Researcher: The target is the UPF0102 protein HC341_14435 from Gammaproteobacteria: MTDSSRRERGRTQEERARRYLEGQGLHLRERNFLARGGELDLIMDHGDTLVFVEVRFRADARHGGALASIGRGKQQRIIRAALAYLQQRRLDRPCRFDVVALDDDNLEWIRDAFQAD

The starting design is an 81-residue minibinder: MKKKKKKKRISARDRLIFEKLLKLYAEIDKMYYIDGKISKETYEELIGIIDKKLLDLFKKTGQKTMARLLYKFFELEIKKQ

Co-folded model of the target and the binder:
Amino acid sequence: MTDSSRRERGRTQEERARRYLEGQGLHLRERNFLARGGELDLIMDHGDTLVFVEVRFRADARHGGALASIGRGKQQRIIRAALAYLQQRRLDRPCRFDVVALDDDNLEWIRDAFQAD
Amino acid sequence: MKKKKKKKRISARDRLIFEKLLKLYAEIDKMYYIDGKISKETYEELIGIIDKKLLDLFKKTGQKTMARLLYKFFELEIKKQ
Repeated sequence: MTDSSRRERGRTQEERARRYLEGQGLHLRERNFLARGGELDLIMDHGDTLVFVEVRFRADARHGGALASIGRGKQQRIIRAALAYLQQRRLDRPCRFDVVALDDDNLEWIRDAFQAD
Repeated sequence: MKKKKKKKRISARDRLIFEKLLKLYAEIDKMYYIDGKISKETYEELIGIIDKKLLDLFKKTGQKTMARLLYKFFELEIKKQ
């Protein structure tokens, strides 16, 4: 009847990532922060570090070469969204960008993923 | 310690400038990636100008974290001062 379950599936995969990361000692601050020109999927605390997590599902994760690889344009959009977040929330904390790549049965957490060289 | 760690006073004017520069990023991204109205060379030149202005603003206002984000991901060197 409706395709709303597809949108719920995307939210479910973000929730998988959140649950996994909380089990690893991270704590959720916000999700789905929207800024002009970019968005942040999960924003979490890991000790004193603010962690911006990009959640990639399935085809994107598999087709990205190394599973953590995100194109430069997308990285720039995420960084700009993070700048907007930091300014809007008046935060000045160490920051890190992580990726959680999900396929059908697997989850890979890649820390500090934007400079995988 | 009597200090309010990392206390920064960003003026309303500086915050407005920051917000305007972020809006310019979004408009330039749209012009290049969506509209195709500018070349890659022009895109990179405009982005570089905005990056530099944001870096100067962050240094002026003591926003070290934001400054580091910029140079980490755009190959800006701390030593270029």

How does it sit?

Modeller: All structures and binding effects here are computed, not measured. Three binder helices gather around the target helix carrying Gln76, Arg80, Leu83 and Gln87. The binder's Phe18, Phe58, Met66, Leu69 and Leu70 surround that Leu83, while other residues reach the target's loops at Arg36 and Asp92.

Researcher: The first step swaps binder Arg15 to Tyr. The arginine lies near a like charge, target Arg90. Does predicted binding go down?

Modeller: Yes, it goes down. The variant has no reliable docked arrangement, so contacts cannot explain why removing an apparent repulsion fails to help.

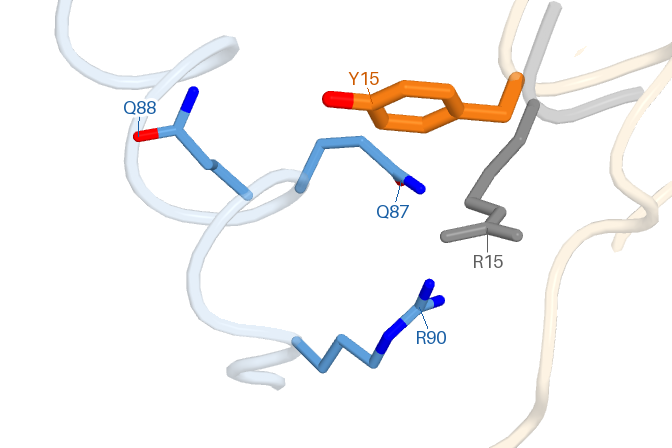
Arg15 to Tyr near target Gln87, Gln88 and Arg90, with the old side chain gray, the new one orange and target residues blue. These views use one predicted model apiece and draw its polar contacts as dashes; some don't hold up in repeat predictions, and the text doesn't count them.

Researcher: Next come Asp29 to Tyr, Ile47 to Pro and Thr65 to Tyr. Asp29 forms a salt bridge with target Arg80, which Ile47 grazes; Thr65 hydrogen-bonds to target Asp92 and the Arg93 backbone. Beneficial, detrimental or neutral?

Modeller: Detrimental in the prediction, with no dependable placement. Proline may disrupt the binder's second helix, and the salt bridge cannot survive, but the effects are inseparable here.

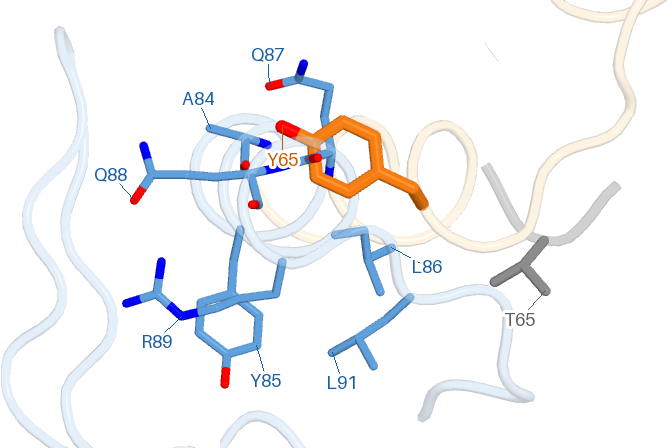
Thr65 to Tyr, overlaid on the earlier pose, with target Leu86, Gln87 and Leu91.

Researcher: Phe18 rests against target Leu83, Ala84 and Gln87; Thr61 has no lasting contact. With Phe18 to Tyr and Thr61 to Ala, would binding strengthen?

Modeller: No, it is expected to weaken, and the docking is uncertain. Either swap could be responsible.

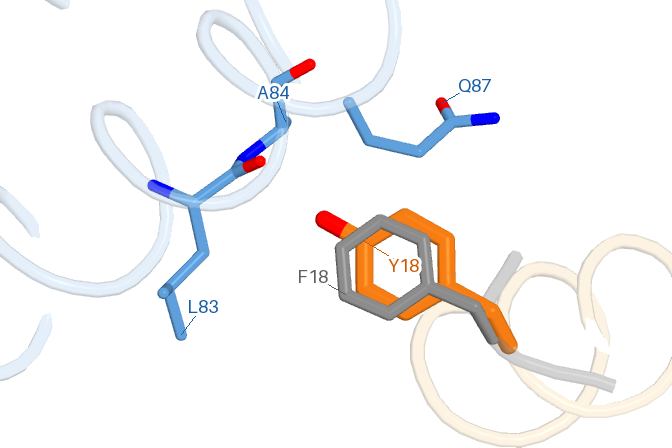
Phe18 to Tyr, overlaid on the earlier pose, with target Leu83, Ala84 and Gln87.

Researcher: Consider Asp29 to Ser, Tyr43 to Gly and Lys72 to Glu. The old residues bond to target Arg80, Gln76 and Asp112, respectively. Does binding drop?

Modeller: Yes, predicted binding drops sharply, and no clear pose emerges. Giving up both salt bridges and a hydrogen bond is probably costly, and glycine may loosen the helix.

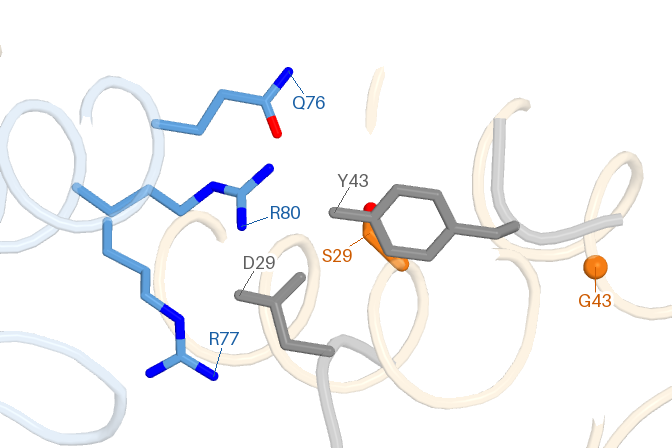
Asp29 to Ser and Tyr43 to Gly, overlaid on the earlier pose, with target Gln76, Arg77 and Arg80.

Researcher: How would you label Tyr43 to His, Thr65 to Gln and Leu69 to Phe? Tyr43 bonds to target Gln76, Thr65 holds the target's Asp92 loop, and Leu69 meets target Leu83 and Phe97.

Modeller: Computationally, detrimental. Without a trustworthy pose, I cannot separate disturbed hydrogen bonds from altered packing.

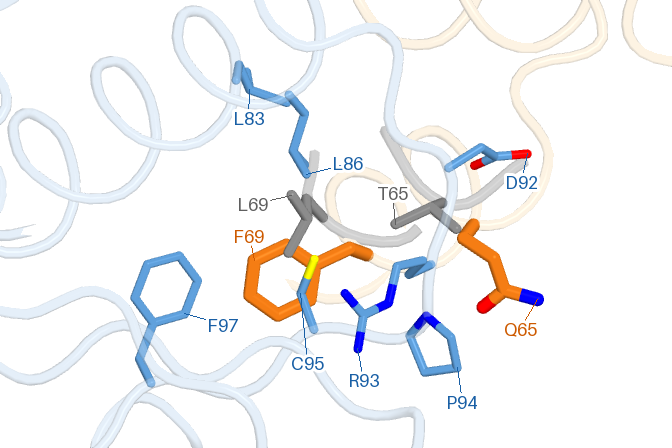
Thr65 to Gln and Leu69 to Phe, with target Leu83, Asp92, Arg93 and Phe97.

Researcher: Leu22 sits against target Ala84. Would Leu22 to Gln tighten binding?

Modeller: No, modelled binding stays about the same. Glutamine only brushes target Arg36, Arg80 and Ala84, and binder Phe18 loses target Leu83. The position seems to tolerate a polar side chain. We keep leucine.

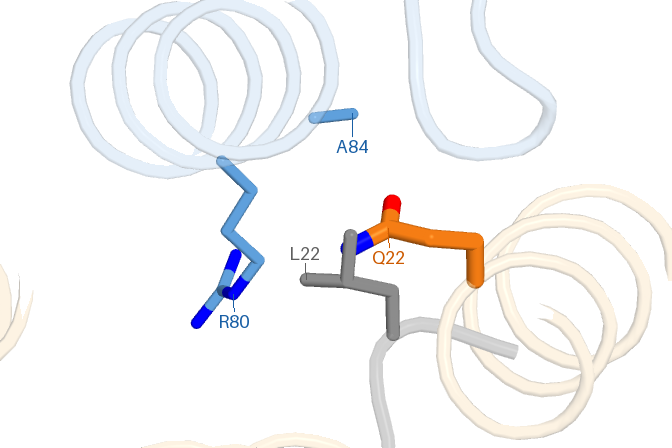
Leu22 to Gln beside target Arg80 and Ala84.

Researcher: Take Thr65 to Trp with Leu69 to Val, again changing the contacts with the target's Asp92 loop and its Leu83 and Phe97. Does binding fall?

Modeller: Yes, it is predicted to fall, with no settled placement. Valine has less reach and favors helices less, while tryptophan is bulky; either might matter.

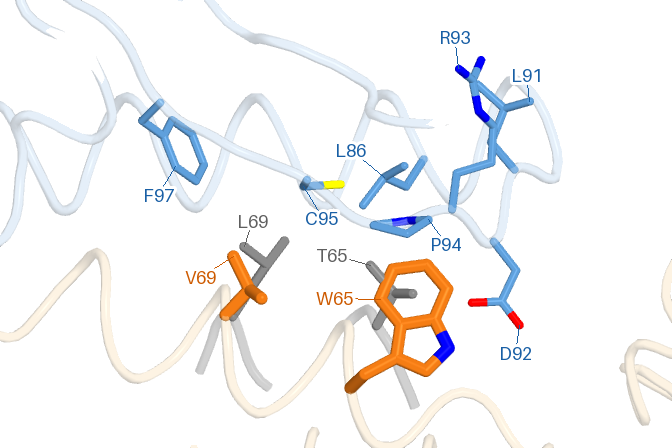
Leu69 to Val and Thr65 to Trp, overlaid on the earlier pose, with target Asp92, Arg93 and Phe97.

Researcher: And Thr65 to Tyr alone, replacing the threonine bonded to target Asp92 and Arg93? Which label?

Modeller: Beneficial, by prediction, and this becomes the working design. Tyr65 makes a backbone hydrogen bond with target Asp92 and lies against Asp92, Arg93 and Pro94. Its flat ring probably covers that loop better. The earlier loss with this tyrosine therefore likely came from the accompanying swaps.

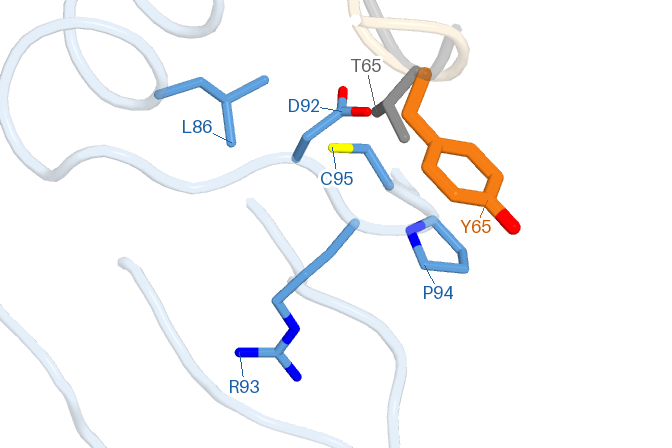
Thr65 to Tyr with target Asp92, Arg93 and Pro94.

Researcher: Phe18 now leans on target Gln87. Would Phe18 to Tyr alone strengthen binding?

Modeller: No, predicted binding weakens. Tyrosine still meets target Gln87, but binder Phe58 loses target Leu83. The added hydroxyl gains no evident hydrogen bond and may unsettle nearby packing.

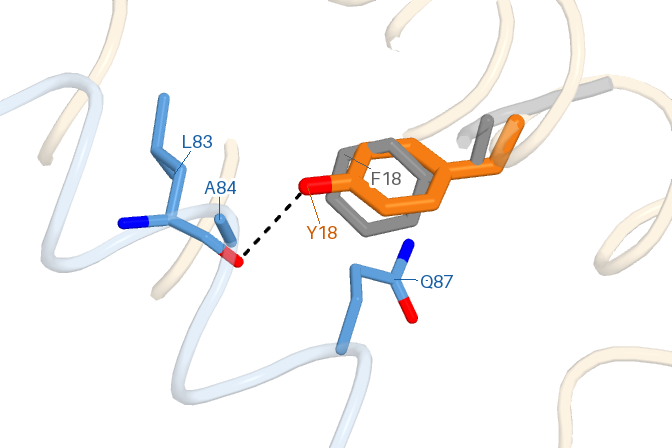
Phe18 to Tyr with target Leu83, Ala84 and Gln87.

Researcher: Ala12 has no consistent target contact. Does Ala12 to Glu reduce binding?

Modeller: No, it stays level in the model. Glutamate skims target Arg90, and binder Arg15 gains contact with target Gln87. The opposite charges probably meet too loosely to matter, so Ala12 stays.

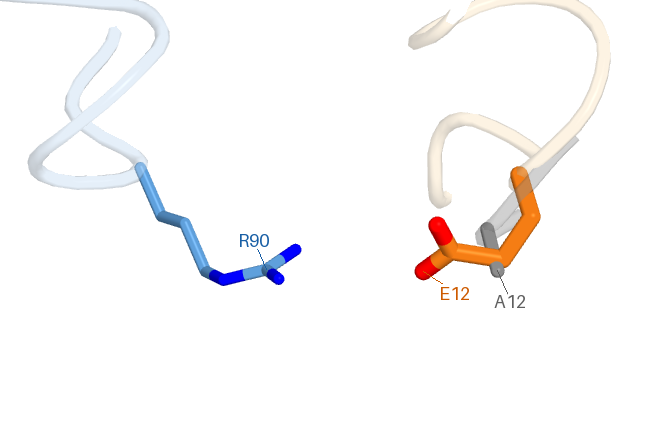
Ala12 to Glu near target Arg90.

Researcher: Next are Met66 to Tyr and Leu76 to Ala. Met66 nestles among target Leu83, Leu86 and Gln87, with a backbone hydrogen bond to target Asp92; binder Leu76 touches target Ala116. Your verdict?

Modeller: Strongly detrimental in the prediction, with no credible pose. A rigid ring may not fit where flexible methionine does, and alanine offers less packing surface. Neither is tested alone.

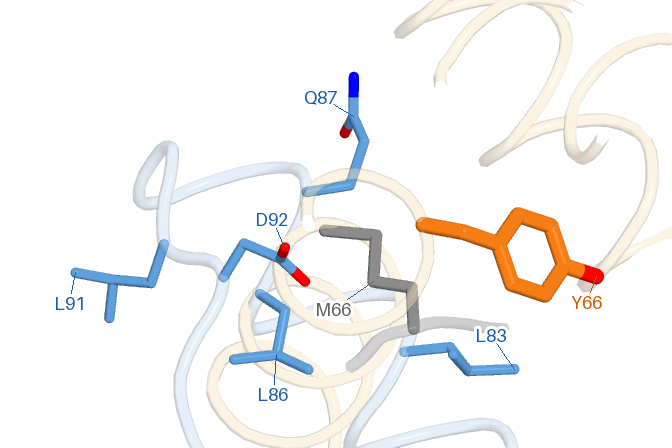
Met66 to Tyr, overlaid on the earlier pose, with target Leu83, Leu86 and Gln87.

Researcher: Tyr25 lies along target Arg80, and Phe58 against target Leu83. Would Tyr25 to Met with Phe58 to His improve binding?

Modeller: No, it is expected to weaken greatly, and the placement is unresolved. Losing the ring beside arginine or putting polar histidine beside leucine could each hurt.

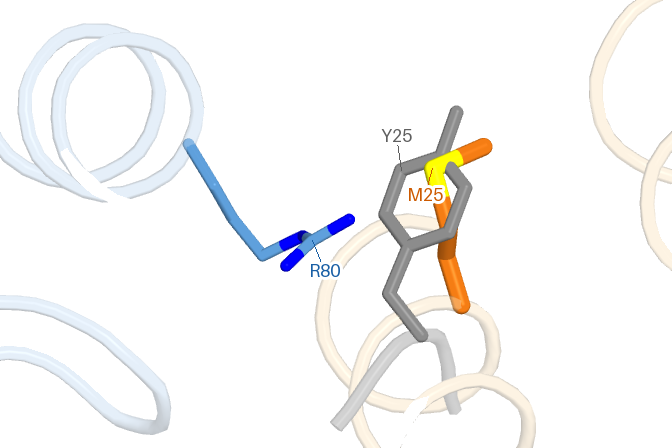
Tyr25 to Met beside target Arg80.

Researcher: Lys23 now only grazes target Arg36. Does Lys23 to Asn lower binding?

Modeller: No, predicted binding rises instead. Asparagine settles against that arginine, plausibly because a neutral side chain escapes the repulsion between positive charges. Asn23 joins the working design.

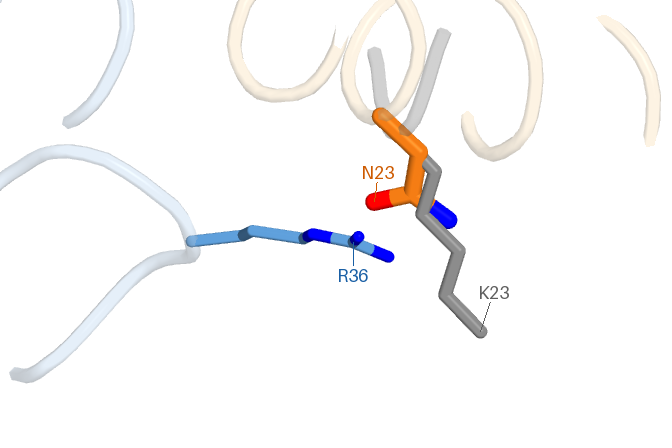
Lys23 to Asn beside target Arg36.

Researcher: Ala26 also touches target Arg36. Is Ala26 to Arg beneficial, detrimental or neutral?

Modeller: Detrimental, as modelled. The contact persists but brings positive charges together, and binder Leu22 loses contact with target Leu83. Repulsion is the likely cause, consistent with the previous step.

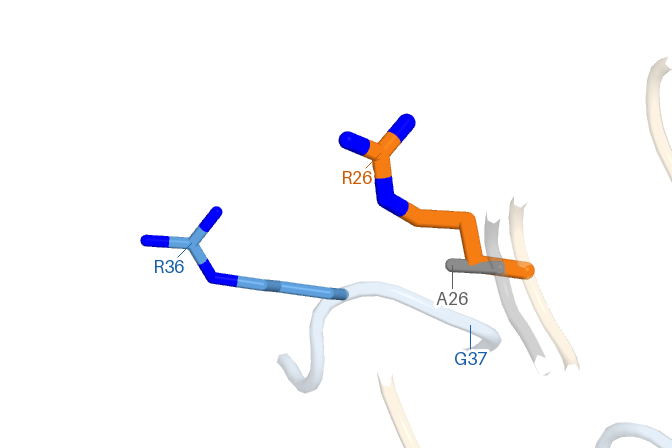
Ala26 to Arg with target Arg36 and Gly37.

Researcher: Now Glu27 to Asp, Phe73 to Leu and Glu77 to Asn. Glu27 pairs with target Arg36, Phe73 contacts target Ile79 and Phe114, and Glu77 brushes target Arg72. Would binding get stronger?

Modeller: Yes, it is predicted to strengthen, and all three are kept. Asp27 preserves the salt bridge, Leu73 fits against target Gln76, Ile79 and Arg80, and Asn77 hydrogen-bonds to that Gln76. Binder Lys72 also gains target Ile79, and binder Leu76 gains target Gln75. The third helix seems better seated, though no single swap can take the credit.

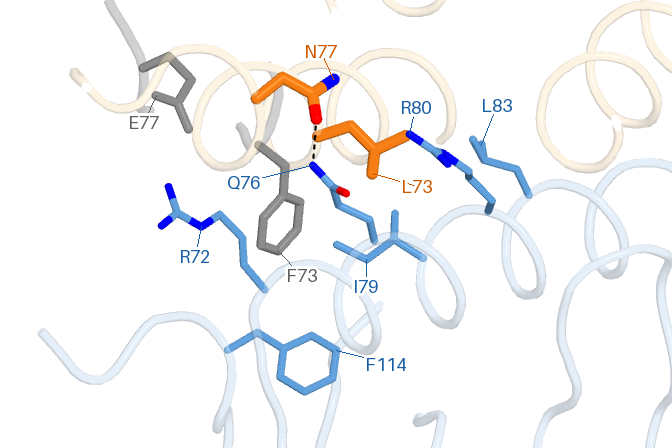
Phe73 to Leu and Glu77 to Asn, with target Gln76, Ile79, Arg80 and Phe114.

Researcher: Glu19 makes glancing contact with target Gln87. Does Glu19 to Gln cost any binding?

Modeller: No, computed binding holds level. Glutamine's contact is equally faint, suggesting that charge matters little here. The working design is unchanged.

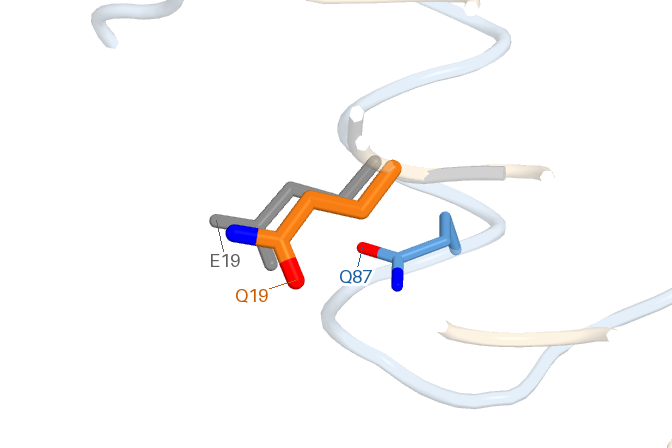
Glu19 to Gln near target Gln87.

Researcher: Binder Lys80 has no regular target partner. Which label fits Lys80 to Asp?

Modeller: Neutral, by prediction. Aspartate just reaches target Arg72, and binder Arg15 gains a backbone hydrogen bond with target Gln87. The new charge is probably too peripheral to help, and lysine stays.

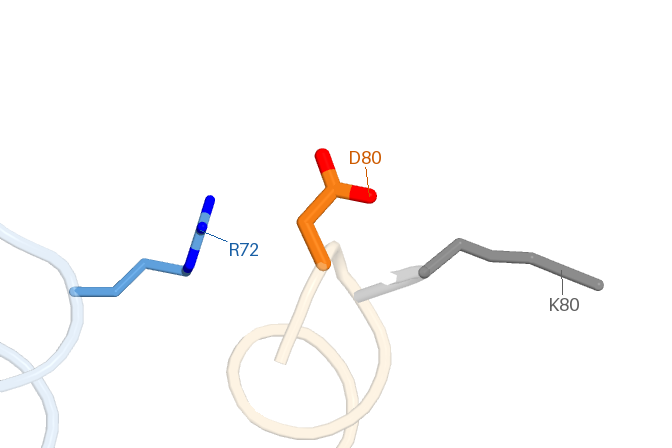
Lys80 to Asp near target Arg72, with the old binder overlaid on the new pose.

Researcher: Phe18 still rests on target Gln87. Would Phe18 to Tyr strengthen binding in this working design?

Modeller: No, the prediction is weaker again. Tyrosine keeps the same contact, so contacts do not explain the loss, but the preference for phenylalanine holds across backgrounds.

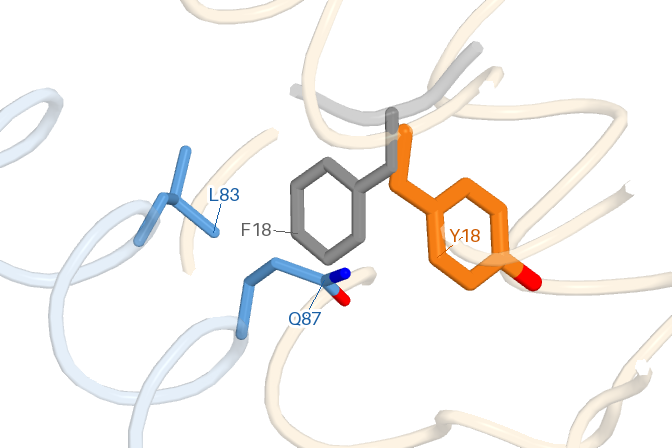
Phe18 to Tyr with target Leu83 and Gln87.

Researcher: Combine Glu19 to Gln with Ile47 to Met. The old residues lightly touch target Gln87 and Arg80, respectively. Does binding decline?

Modeller: No, predicted binding increases, and both are kept. Gln19 remains marginal, while Met47 lies against target Arg80. That arginine trades its salt bridge with binder Asp29 for one with binder Asp51. Binder Tyr33 gains target Arg77, binder Leu22 gains target Gln87, and Asn23 leaves target Arg36. Since Gln19 alone was neutral, methionine's longer, flexible side chain probably drives the gain.

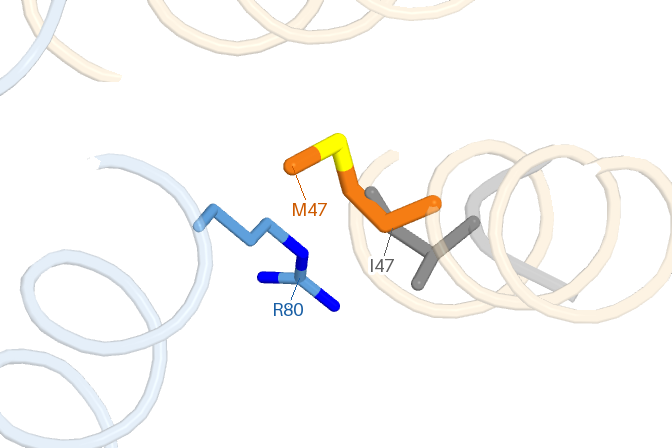
Ile47 to Met beside target Arg80.

Researcher: Which design is best overall?

Modeller: That one, with a confidently modelled interface and far better predicted binding than the start: MKKKKKKKRISARDRLIFQKLLNLYADIDKMYYIDGKISKETYEELMGIIDKKLLDLFKKTGQKYMARLLYKLFELNIKKQ

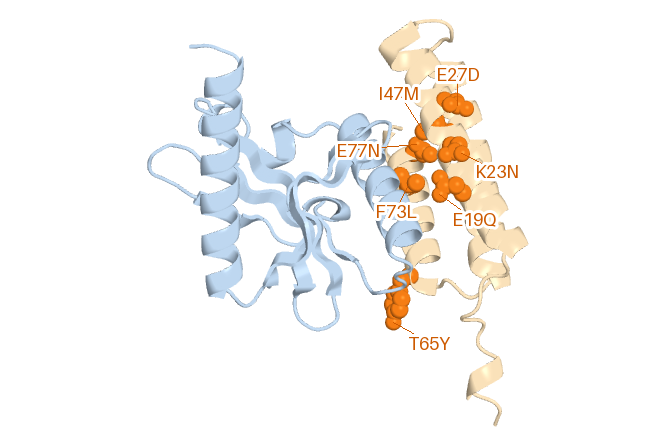
The final complex, with the target pale blue, the binder pale orange and side chains changed from the start as orange spheres.

Researcher: What does this target want from a binder?

Modeller: The predictions favor hydrophobic cover for target Leu83, supplied by binder Phe58, Met66, Leu69 and Leu70, with Leu73 on target Ile79. They favor tyrosine at binder position 65 against the target's Asp92 loop, and phenylalanine at 18 against target Gln87.

The target's arginines appear to suit packing combined with acidic partners. Binder Tyr25, Met47 and Asp51 meet target Arg80; binder Asp29 and Tyr33 meet target Arg77; binder Asp27 pairs with target Arg36. Binder Asn77 adds a hydrogen bond to target Gln76.

The predictions disfavor positive charge at binder positions 23 and 26, and tyrosine at 15 or 18. Peripheral acids at 12 or 80 bring no expected gain. Proline or glycine in the second helix, and replacements at 58, 66 or 69, also look risky, although that evidence comes only from combined swaps.